A binder at this site has to cover exposed aliphatic and aromatic side chains that lie among charged ones, mostly acidic, on a surface built from helices and a strand. Burying the nonpolar groups means also accommodating their charged neighbors. The target is a Flavobacterium toxin of the RelE/ParE family, from a type II toxin-antitoxin system, and the binder is a nanobody. All structures and effects on binding here are computed, and none has been checked by experiment.

Target sequence: MIIYELSRLSKLDLEEIWVWTLDNFSINQADYYIENLIYKIEEHCKHLDNKIVVEQHFLDYKYVLYQSHYIFYLKTSENKISIVRVLHQNRNITRILKNHS

Starting nanobody: QVQLQESGGGLVQAGGSLRLSCAASGRTSLVFTMGWFRQAPGKEREFVAAVRRLRGSTYYADSVKGRFTISRDNAKNTVFLQMNSLKPEDTAVYYCAGGFAGSDVTDPDEYDYWGKGTQVTVSS

Numbering runs sequentially along each chain and follows no antibody scheme. Each design makes one replacement in the reference, the best design up to that point, and is compared with it. Replaced residues always belong to the binder.

The first design is S103T in CDR3. The serine lies against target I3 and Y4, and hydrogen-bonds to the Y4 backbone through both its main chain and its side chain. The replacement is predicted to be deleterious and is dropped. The complex cannot be modeled reliably, so any clash from the added methyl group is conjecture.

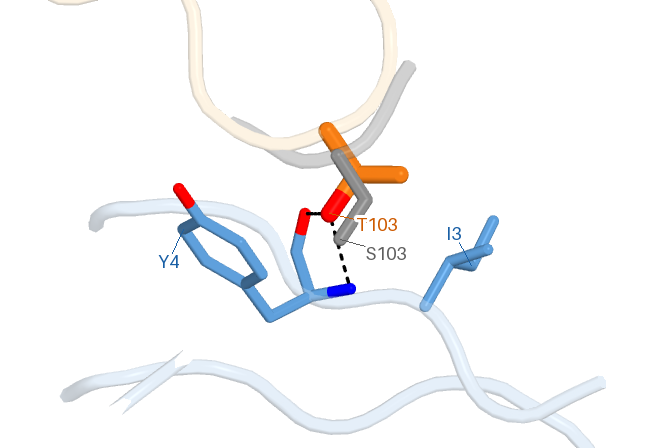
S103T beside target I3 and Y4, with the old side chain in gray, the new one in orange and target residues in blue. Only one of the repeated predictions is pictured each time, with dashes for its possible hydrogen bonds; the text goes by what most predictions agree on, which may be fewer bonds.

F100W enlarges a CDR3 aromatic that rests on target L6, K11 and L14. It is predicted to be neutral, and the reference stands. Tryptophan keeps those partners and also reaches target I34 and I38, but the wider coverage brings no evident gain.

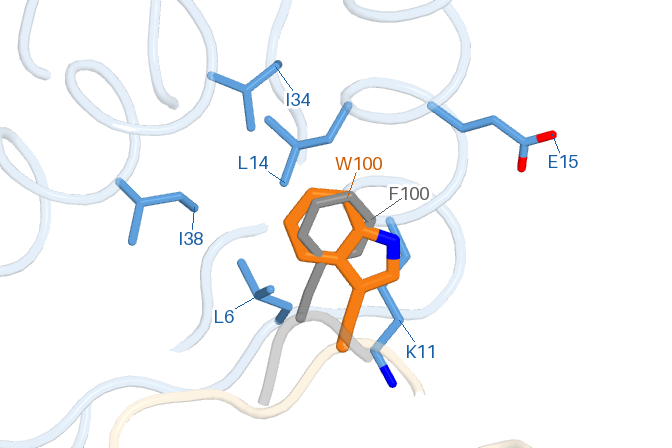
F100W with target L6, K11, L14, E15, I34 and I38.

G102A adds a methyl group to CDR3 where glycine only grazes target Y4. This design is a poorer predicted binder and is set aside. Its placement on the target is uncertain; the loop may need glycine's small size or backbone freedom beside the strand.

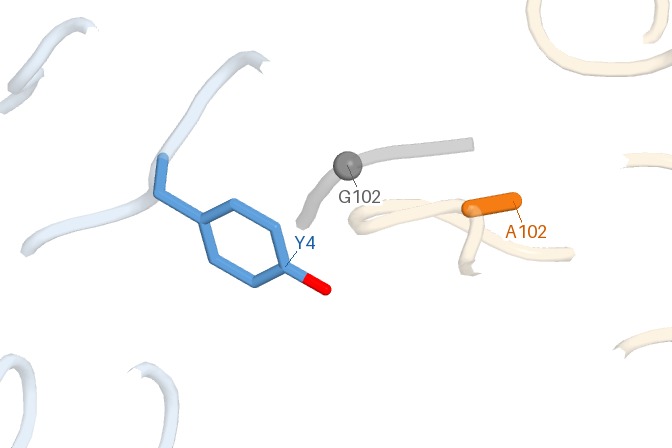
G102A next to target Y4.

In CDR1, S29L replaces a serine that touches target W18. It is predicted to stabilize the complex greatly and becomes the reference. The leucine itself makes no consistent contact with the target. Instead the nanobody repositions: binder T28 and V31 meet W18 and binder R27 reaches target L22, while binder L30 leaves target E15 and binder F100 leaves target L6. Leucine probably acts indirectly, shaping the loop so that its neighbors cover the tryptophan.

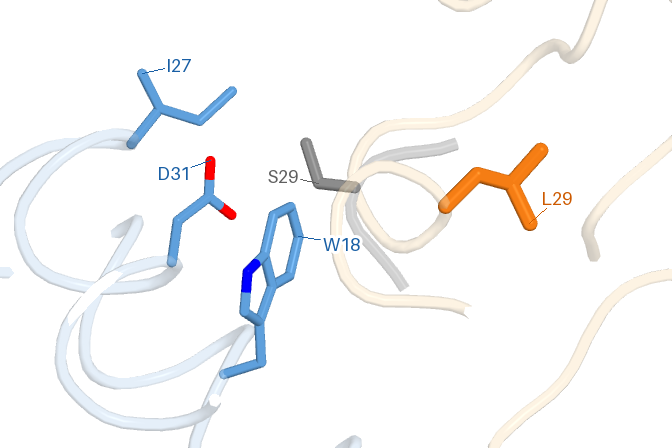
S29L with target W18, I27 and D31.

T33I changes a CDR1 threonine that has no regular partner on the target. The result is a far poorer predicted binder and is discarded. Isoleucine finds no partner either, but the binding geometry changes. Binder T28 and V31 lose target W18 to binder L29, binder R27 trades target L22 for a salt bridge with E15, and binder F32 meets target I34. Threonine may support the loop arrangement that came with S29L.

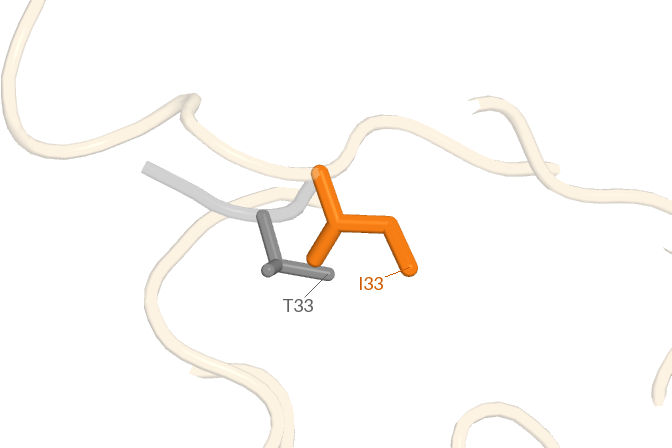
T33I, with no target residue near enough to draw.

F100W is next made in the L29 background, where the phenylalanine contacts target K11, L14, E15, I34 and I38 and its backbone hydrogen-bonds to K11. Here it is predicted to destabilize the complex, so F100 stays. Tryptophan retains only the packing with K11, L14 and I34. Binder T28 gains target E15, but the hydrogen bonds from binder E110 to K11 and binder Y113 to E15 disappear. The larger ring seems to fit this geometry less well.

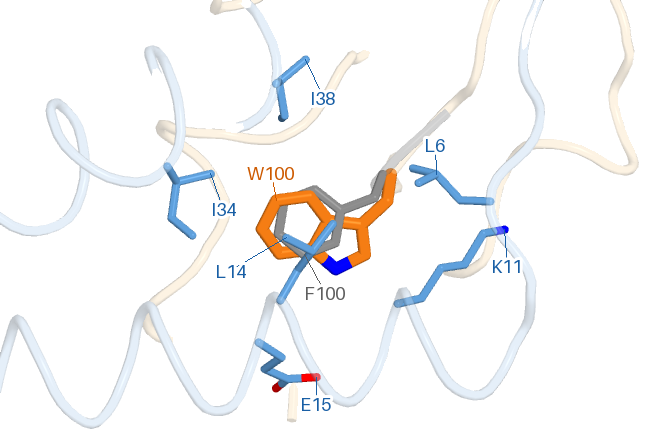
F100W among target L6, K11, L14, E15, I34 and I38.

L30I moves the branch point of a CDR1 side chain that lies against target D31. Predicted binding is about unchanged, and leucine is retained. Isoleucine keeps the D31 contact, which suggests that either shape serves, although binder R27 loses target L22 and binder T28 loses target W18.

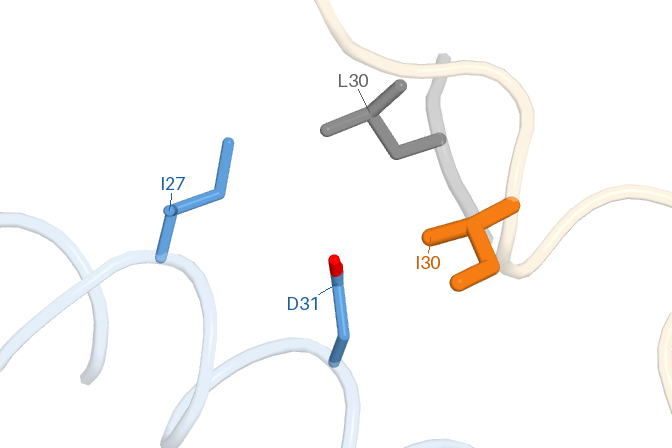
L30I near target I27 and D31.

R27Q removes the charge from a CDR1 arginine that lies along target W18 and L22. The replacement is predicted to be neutral and is not adopted. Glutamine still touches W18, so neither the positive charge nor the reach to L22 appears essential.

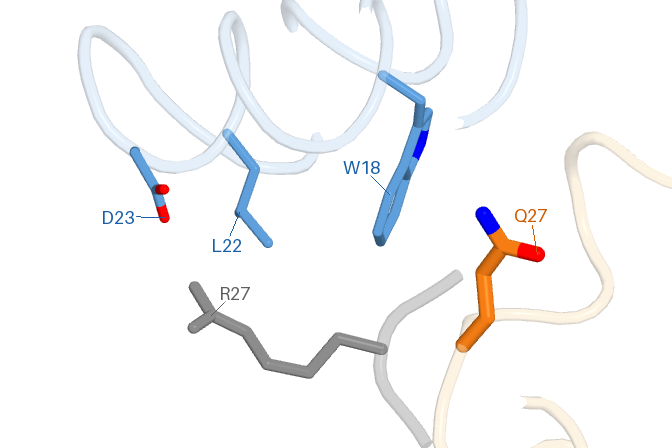
R27Q with target W18, L22 and D23.

R27G removes that side chain altogether, and with it the surface offered to target W18 and L22. It is predicted to be strongly deleterious, and arginine remains. Glycine holds no lasting contact and the binder reorients. Its V31 loses target W18, D31 and I34, while its L29 takes up W18 and its F100 returns to target L6. Given the glutamine result, position 27 probably needs a side chain to cover W18 or restrain the loop.

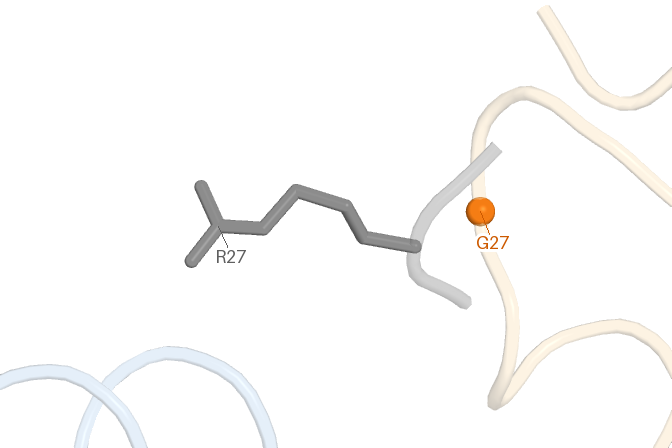
R27G, with the old binder superposed on the new pose and no target residue within drawing range.

E110I replaces a CDR3 glutamate that sits near target E5 and hydrogen-bonds through its backbone to target K11. This design is a better predicted binder and takes over as the reference. Isoleucine preserves the backbone bond and removes the pairing of like charges. Relief of that repulsion is the likely benefit, even though binder D112 now lies near the similarly charged target E15.

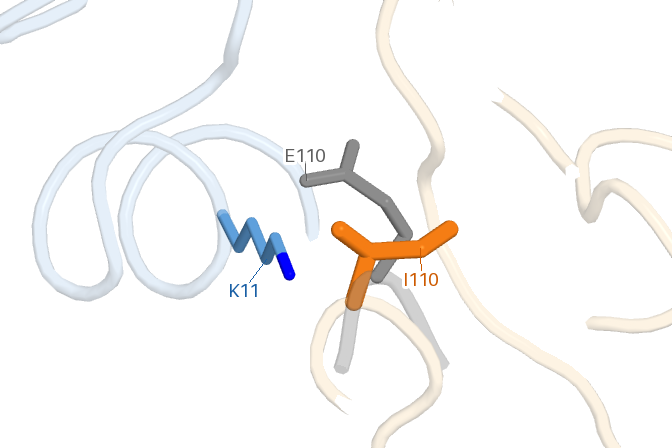
E110I beside target K11.

G102L puts a bulky side chain where glycine skims target Y4, E5 and L6. It is predicted to destabilize the complex severely and is rejected. No dependable binding geometry emerges. As with alanine, crowding against the strand or lost backbone freedom is a plausible cause.

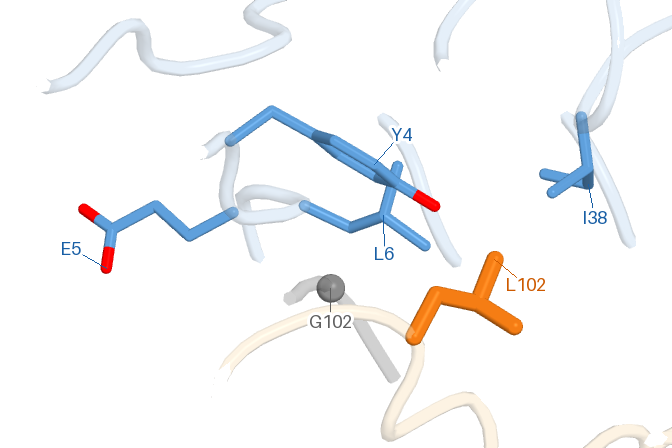
G102L with target Y4, E5, L6 and I38.

D112Y exchanges the CDR3 aspartate near target E15 for an uncharged aromatic. The design is a much poorer predicted binder, so aspartate is kept. The model cannot place this variant with confidence. D112 forms a salt bridge with target K11 in the starting design, so its charge may be useful despite the nearby acid, or tyrosine may simply be too large.

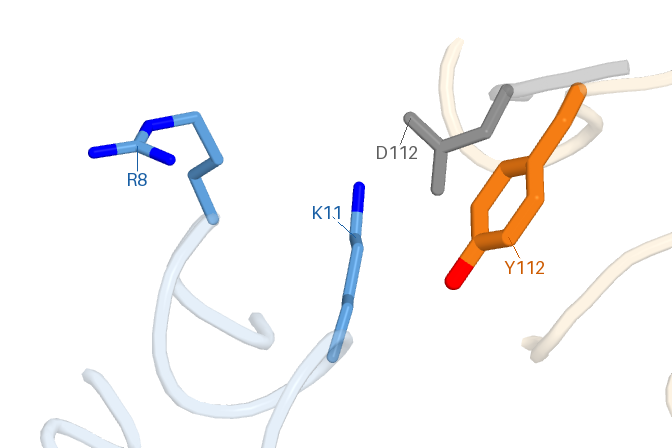
D112Y near target R8 and K11.

D104I replaces another CDR3 aspartate, one without a persistent target contact. It is predicted to be beneficial and is carried forward in the new reference. Isoleucine settles against target I3, plausibly adding hydrophobic burial at the strand while removing an acid from the loop. Binder S103 loses its packing with target Y4, and binder D112 is no longer close to target E15.

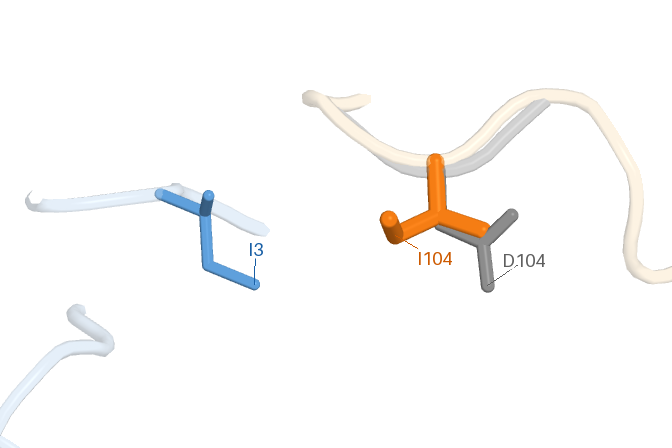
D104I beside target I3.

S103T is now made next to I104, with the serine touching target I3 and hydrogen-bonding to the backbone of target Y4. It is predicted to be neutral, and serine stays. Threonine reproduces these interactions, although binder L54 in CDR2 loses target E35. The contrast with the earlier S103T suggests that tolerance of the methyl group depends on the rest of the binder.

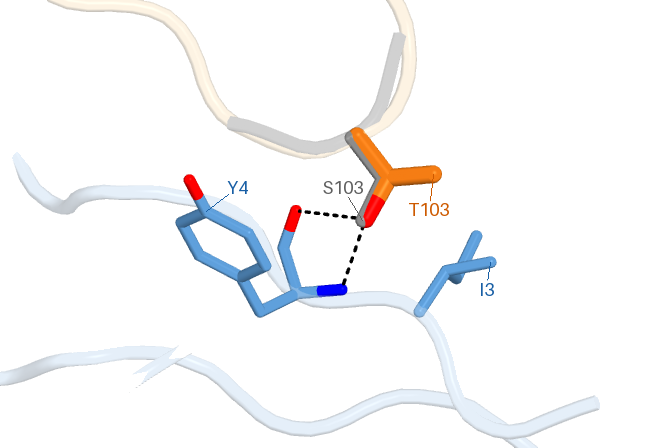
S103T with target I3 and Y4.

L29S restores the original serine in place of a leucine that has no sustained contact with the target. The reversion is predicted to be highly deleterious, and leucine is kept. The modeled complex becomes unreliable, which supports the idea that L29 organizes CDR1.

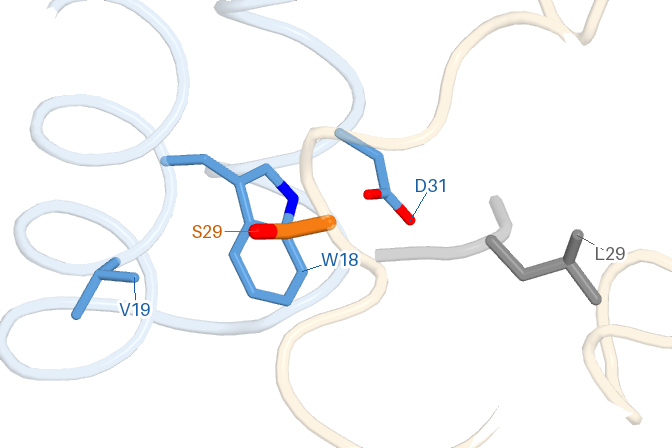
L29S superposed on the earlier design's pose, with target W18, V19 and D31.

F100W is made in the reference carrying I104 and I110, where phenylalanine nestles among target K11, L14, E15, I34 and I38. It gives a poorer predicted binder and is not kept. Tryptophan holds all these partners and hydrogen-bonds to E15, but binder Y113 loses its own bond to that glutamate. Both setbacks with F100W share this loss, so the indole may disturb the polar contacts around it.

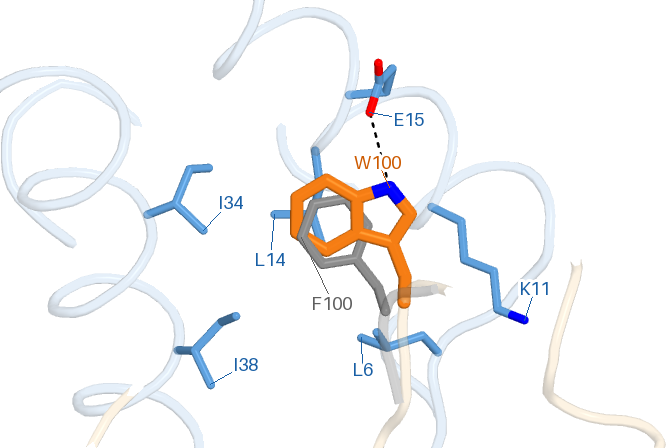
F100W surrounded by target L6, K11, L14, E15, I34 and I38.

G102A is made in the same reference, where glycine lightly brushes target Y4, E5 and L6. It is predicted to destabilize the complex, and glycine is retained. Alanine forms a backbone hydrogen bond to Y4, but the nanobody sits differently. Binder T28 and L29 hydrogen-bond to target E15, L29 displaces T28 and V31 from target W18, and binder L30 leaves target D31. Accommodating even a methyl group at the strand apparently costs the CDR1 arrangement.

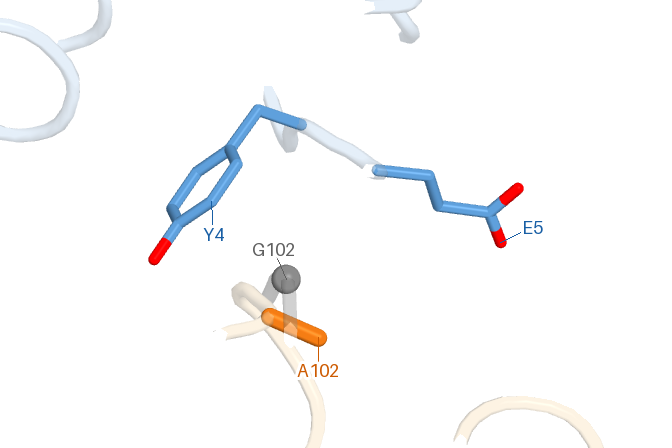
G102A beside target Y4 and E5.

The best design overall combines S29L, D104I and E110I. It is a far better predicted binder than the starting nanobody, and its interface is modeled with confidence.

Final sequence: QVQLQESGGGLVQAGGSLRLSCAASGRTLLVFTMGWFRQAPGKEREFVAAVRRLRGSTYYADSVKGRFTISRDNAKNTVFLQMNSLKPEDTAVYYCAGGFAGSIVTDPDIYDYWGKGTQVTVSS

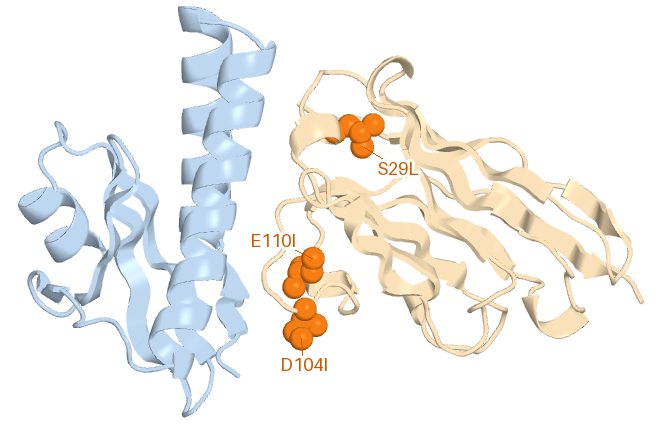
The whole final complex, with the target in pale blue, the binder in pale orange and side chains that differ from the start as orange spheres.

The predictions favor a binder that covers the target's nonpolar patches while preserving the polar contacts around them. In CDR1, R27, T28 and V31 cover target W18, apparently supported by leucine at 29 and threonine at 33. Position 27 accepts arginine or glutamine, and position 30 accepts leucine or isoleucine against target D31. In CDR2, which is not varied here, R53 forms a salt bridge with target E35, and L54 and R55 rest on target Y39.

In CDR3, the models favor phenylalanine at 100 against target L14, I34 and I38, glycine at 102, a small hydroxyl side chain at 103 bonding to the target Y4 backbone, and isoleucine at 104 against target I3. Isoleucine is preferred to glutamate at 110, near target E5, whereas D112 pairs with target K11 and Y113 hydrogen-bonds to target E15. The predictions argue against added bulk at 100 or 102, glycine at 27, serine at 29, isoleucine at 33 and tyrosine at 112.